Fitting a minibinder to the flagellar protein FliL

This site on Tumebacillus FliL poses a mixed chemical problem. A helix exposes hydrophobic side chains among glutamates and lysines, and the loop after it presents backbone groups and more charge. A binder has to cover the greasy surface while leaving the polar groups either a partner or access to water.

The target sequence: MFGAKSADEPKVPSAKELLASQFDIGKMTTNLAGNSLIQATISIQGDSSKMKTELEERKVQVRDIINAVLHKTTQADLEKAEGIELLKVNLIGELNKVMLEGKVTNVYISDIVVQ

The starting binder, 89 residues long: MGRLERELEELMQELERESGSPLVTAVAGTIRSLAAEPVKTERMLRNRSETAENLVRQFLPDKLSEEQQDRLIRAAREALEEKYREANQ

Here is the predicted structure of the unmutated complex.
Amino acid sequence: MFGAKSADEPKVPSAKELLASQFDIGKMTTNLAGNSLIQATISIQGDSSKMKTELEERKVQVRDIINAVLHKTTQADLEKAEGIELLKVNLIGELNKVMLEGKVTNVYISDIVVQ
Amino acid sequence: MGRLERELEELMQELERESGSPLVTAVAGTIRSLAAEPVKTERMLRNRSETAENLVRQFLPDKLSEEQQDRLIRAAREALEEKYREANQ
């Protein structure tokens, strides 16, 4: 019997595997620190389908955590070359304080508008 | 503050100062936050330790040497292990 593709699977997950573990929050609108409003499309990358399920079940808590981080972020922070990376670091850290079934490995932020 | 948590803090301040990088400061701040809260279960210990490692490897490869990354990851793991032992005494 052949062990089809099971021996020493690649460390880099496929796009299909990533999508199976990804929770789409969708568009969020909230205040940044100061007088700015941010709107962005956000998705959370988990390390497994169990993590996606936990994120879905905790959707209200997850949105609250994201809002709290954004409320501490300034527009100047985001305008720097590394601004989005800084935001992702903070989001990953805060989200992983509350996860039980696994961990968040990335946060994808797109369609960013700051007013 | 436990001894290993203090050693982690000292290392992070050294790396922040030497790099001058806002991204090093952000990763250090996040690790600090993970290590400041109780680590009640083995799952939490593993999750936070791996989160610290992933943040360092993912965001700091152009900011810290491989040796500096290894030192930071180990210090973070040790501080989290200290917290875990304290919570399960």

All structures and outcomes here are computed, so each verdict comes from a prediction and none from an experiment.

The binder meets the target mainly through helices 2 and 3. Each mutant makes one substitution in the best binder so far, called the reference.

Does N54D, in helix 3, improve the predicted fit to the target?

Result: No, predicted binding is far worse. The binder's Asn54 only grazes target Lys103. Aspartate might seem a natural partner for lysine, but the mutant cannot be placed reliably on the target, so its contacts offer no explanation.

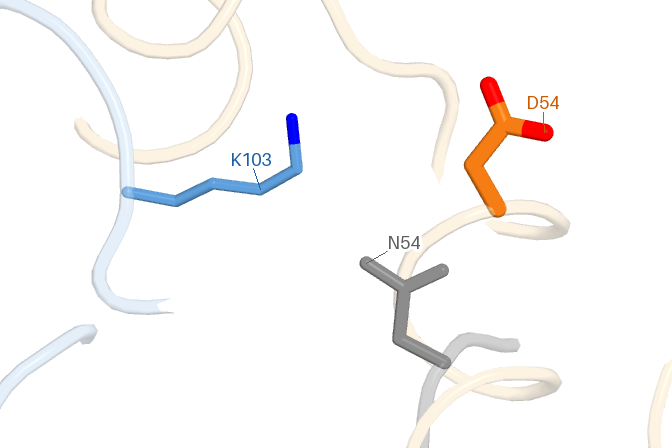
N54D near target Lys103, with the mutant overlaid on the earlier pose, the old side chain gray, the new one orange and the target residue blue. Here and below, any dashes link polar atoms that lie close in one sampled model; some don't hold up in repeat predictions, and the text doesn't count them.

Would T30V, in helix 2, be preferred over the reference?

Result: Yes, it is predicted to bind better. Threonine brushes target Val89, Asn90 and Gly93, whereas valine settles against Val89 and Gly93. Trading a hydroxyl for a methyl preserves the branched shape and probably suits this nonpolar patch. T30V joins the reference.

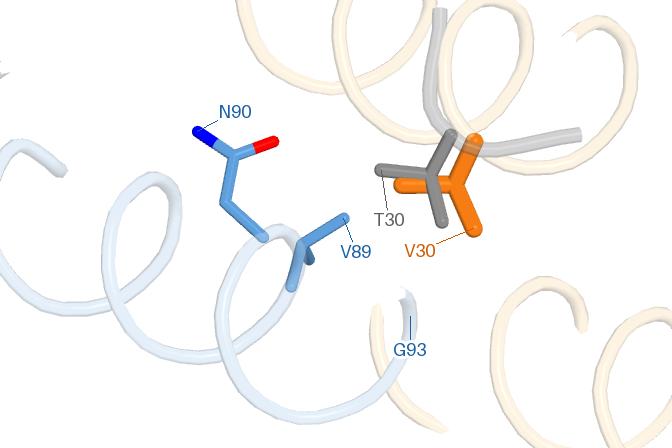
T30V beside target Val89, Asn90 and Gly93.

Is T51N, in helix 3, enhancing, neutral or detrimental for predicted affinity?

Result: Neutral. Threonine rests against target Asn96 and hydrogen-bonds to it, while asparagine leans on target Lys103. The binder's Arg43 and Asn47 also lose hydrogen bonds to the target backbone at Leu100 and Gly102. The contacts leave it unclear why this costs so little. As with any tie, the reference stays.

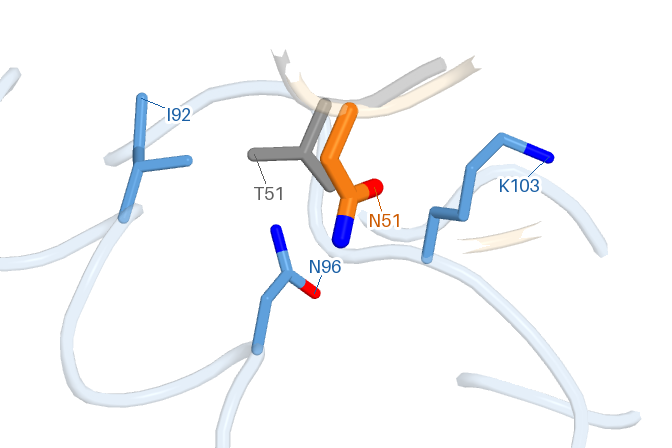
T51N with target Ile92, Asn96 and Lys103.

Is the binder expected to hold the target better with Q58S, in helix 3?

Result: No, about the same. Glutamine skims target Thr105 and Asn106, and the shorter serine makes no lasting contact. The binder's Asn54 meanwhile gains packing and a backbone hydrogen bond at target Thr105, perhaps offsetting a small loss.

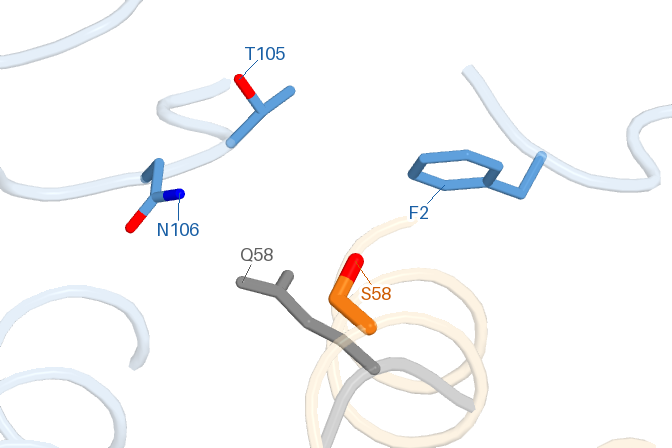
Q58S with target Phe2, Thr105 and Asn106.

Does S33H, in helix 2, improve complementarity?

Result: No, modelled binding worsens. Serine hydrogen-bonds to target Lys97. Histidine lies against that lysine without the bond, and the binder's Val30 loses its packing with target Val89. The bulkier ring may disturb the neighbouring fit.

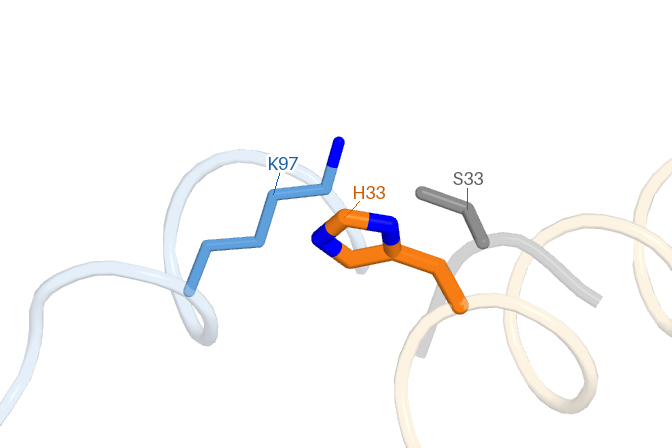
S33H beside target Lys97.

Would N54R, in helix 3, be favored for engaging the target?

Result: No, the reference is predicted to bind better. Asparagine lightly touches target Lys103 and Thr105, and arginine presses against Thr105, a contact that does not explain the decline. Since both charges fare poorly, this position may prefer a compact, neutral side chain.

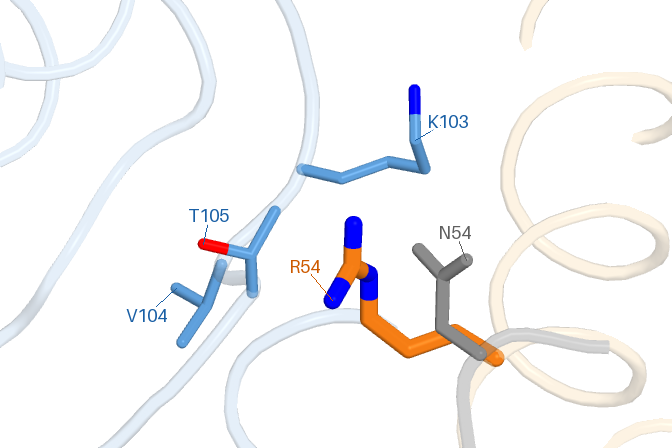
N54R with target Lys103, Val104 and Thr105.

How does F59H, in helix 3, affect computed affinity?

Result: It is strongly detrimental. Phenylalanine spans target Glu85, Lys88, Val89 and Ile92. Histidine keeps Glu85 and Val89 and adds a hydrogen bond to the glutamate, but lets go of Lys88 and Ile92. That bond apparently cannot replace the coverage of a larger, hydrophobic ring.

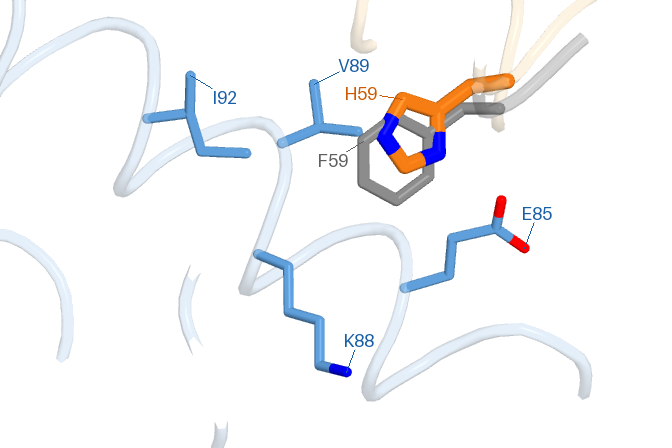
F59H with target Glu85, Lys88, Val89 and Ile92.

Does predicted binding get better with E50D, in helix 3?

Result: No, it stays about the same. Both acids lie against target Lys103 and form a salt bridge with it. The flexible lysine can probably accommodate a partner one methylene shorter.

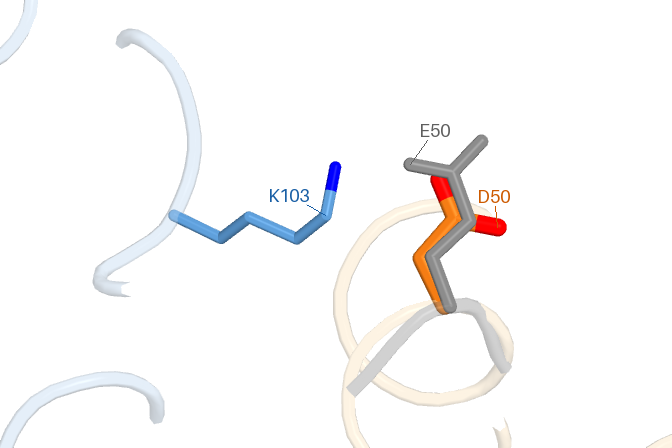
E50D beside target Lys103.

Does L34F, in helix 2, make the surfaces more complementary?

Result: Yes, predicted binding improves. Leucine only just reaches target Gly93 and Lys97, while phenylalanine packs against both. Glycine leaves the helix surface open, and a flat ring plausibly covers it along with the lysine's hydrocarbon stem. The reference now carries T30V and L34F.

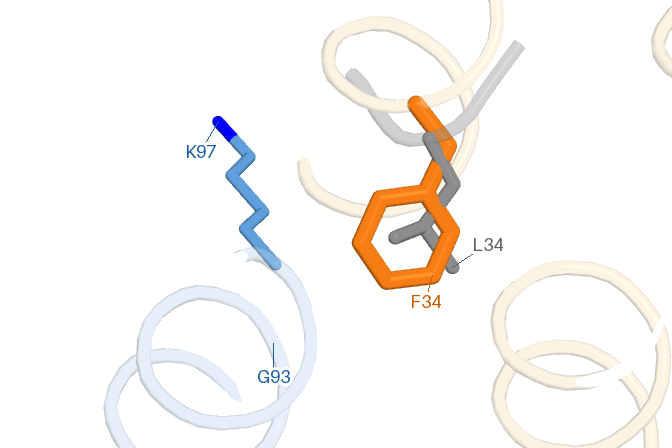
L34F beside target Gly93 and Lys97.

Would R48F, in helix 3, be preferred over this reference?

Result: No, neither is predicted to bind better. Arginine has no persistent target contact, and phenylalanine reaches target Lys97. The binder's Ser33 and Phe34 already engage that lysine, so further coverage may add little.

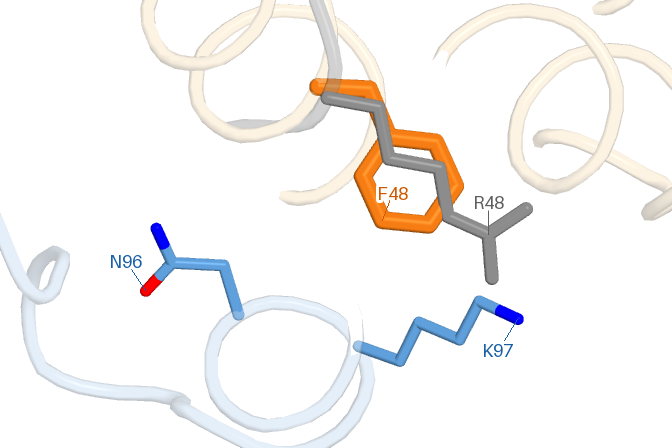
R48F with target Asn96 and Lys97.

Is the modelled effect of R43K, in helix 3, enhancing, neutral or detrimental?

Result: Neutral. Arginine sits against target Leu100 and hydrogen-bonds to its backbone, whereas lysine makes only glancing contact. That bond appears dispensable, at least when the positive charge remains.

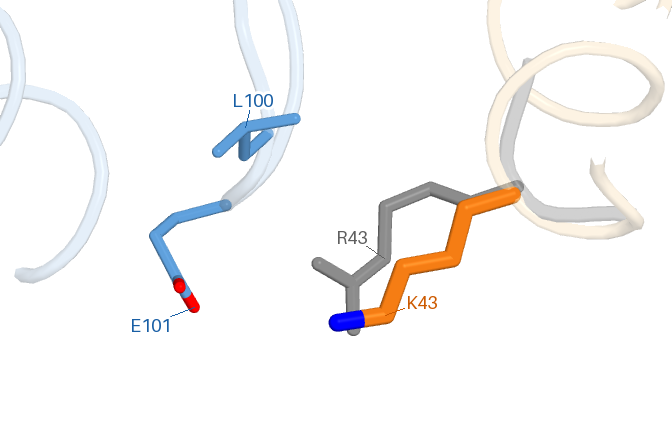
R43K with target Leu100 and Glu101.

Is binding expected to be better with L4G, in helix 1?

Result: No, about the same. Neither residue makes sustained contact with the target, which likely explains the tie. Glycine generally destabilizes helices, a cost that a comparison of interfaces could miss.

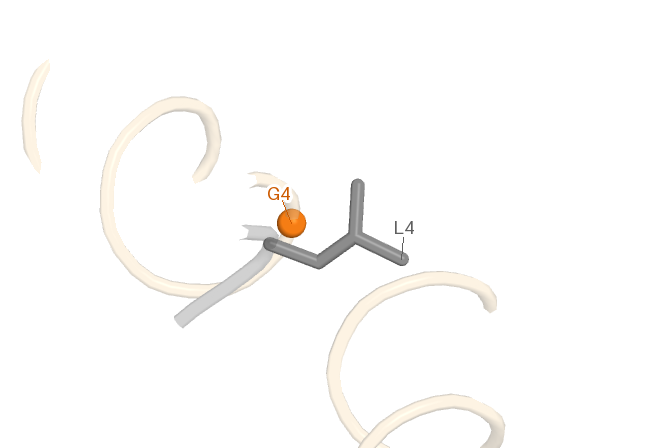
L4G, with no target residue near enough to draw.

Does T51G, in helix 3, improve the fit?

Result: No, predicted binding is far worse. Glycine gives up the packing and hydrogen bond with target Asn96 and merely grazes Lys103. The binder's Ser33 also loses its bond to target Lys97, and new contacts from binder Phe34, Asn47 and Asn54 do not compensate. Because T51N loses the Asn96 bond without a penalty, the likelier cause is the missing side-chain bulk or glycine's flexibility.

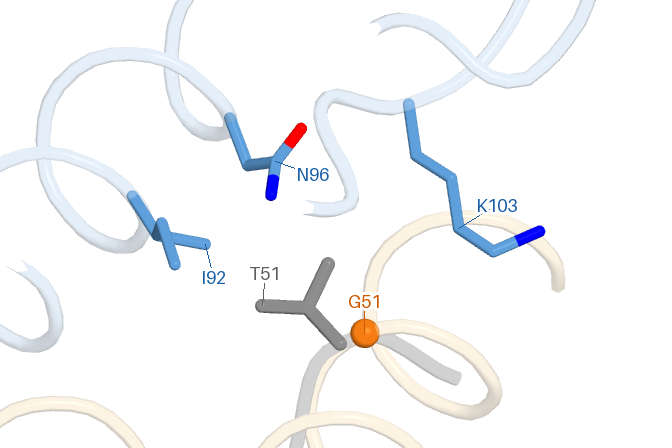
T51G with target Ile92, Asn96 and Lys103.

Would A26L, in helix 2, be favored over the reference?

Result: No, the reference is predicted to bind far better. Alanine lightly touches target Leu86, Val89 and Asn90. Leucine presses on them all, but the binder's Val30 loses its packing against Val89. The added bulk may wedge the helices apart.

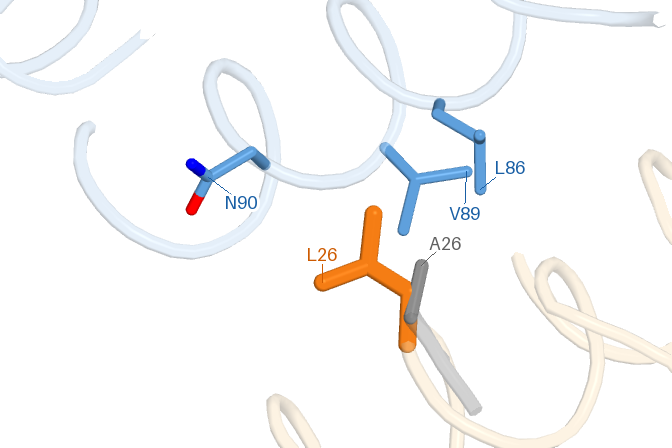
A26L with target Leu86, Val89 and Asn90.

What does N47D, in helix 3, do to predicted affinity?

Result: It is detrimental. Asparagine hydrogen-bonds to the target backbone at Met99 and Gly102. Aspartate loses those bonds, rests on target Lys103 and lies near the target's own Asp47, which happens to share its number. Charge repulsion and the loss of the amide donor probably both contribute.

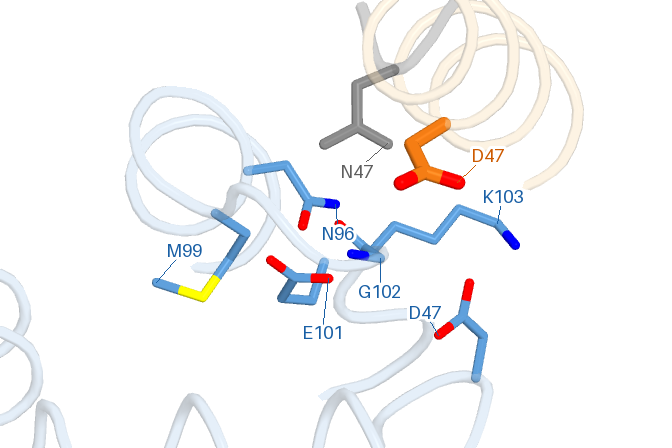
N47D with target residues including Asp47, Met99, Gly102 and Lys103.

Is the binder predicted to bind better with L55N, in helix 3?

Result: No, worse. Leucine nestles against target Ile92, while asparagine only skims Val89 and Ile92. A polar amide seems a poor match for these hydrocarbon side chains.

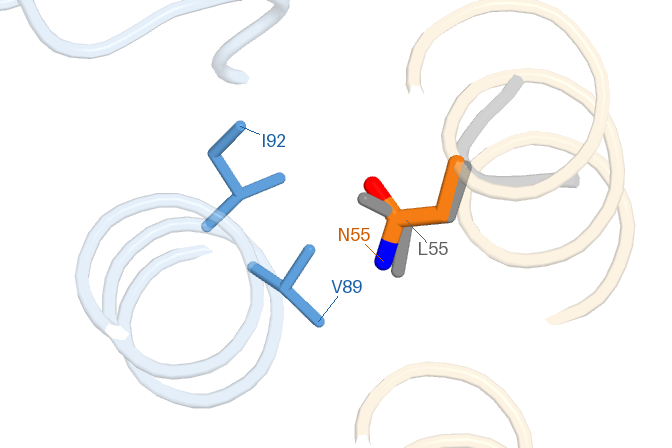
L55N with target Val89 and Ile92.

The best design overall carries T30V and L34F. Its interface is modelled with confidence, and it is predicted to bind far better than the starting binder.

Its sequence: MGRLERELEELMQELERESGSPLVTAVAGVIRSFAAEPVKTERMLRNRSETAENLVRQFLPDKLSEEQQDRLIRAAREALEEKYREANQ

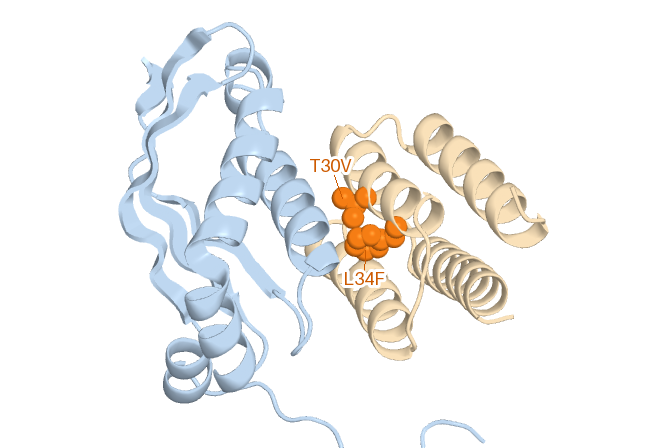
The final complex, with the target pale blue, the binder pale orange and the side chains changed by T30V and L34F as orange spheres.

The predictions favor a binder that covers the target helix with closely fitted nonpolar side chains. Binder Val30 and Phe34 meet the surface running from target Val89 past Gly93 to Lys97, while binder Leu55 and Phe59 cover the area around target Ile92. Binder Pro22, Leu23 and Val27 extend the packing and Lys63 pairs with target Glu82, though these positions are untested.

Around that core, the favored binder residues are polar: a small hydrogen-bonding Ser33 for target Lys97, a neutral Asn47 for the target's loop backbone, and either acid at position 50 for target Lys103. Binder position 51 accepts threonine or asparagine, and 54 does best as asparagine among the residues tried. Positions 4, 43, 48 and 58 tolerate their substitutions without gain. The predictions argue against added bulk at 26 or 33, negative charge at 47, glycine at 51, either charge at 54, and polar replacements at 55 or 59.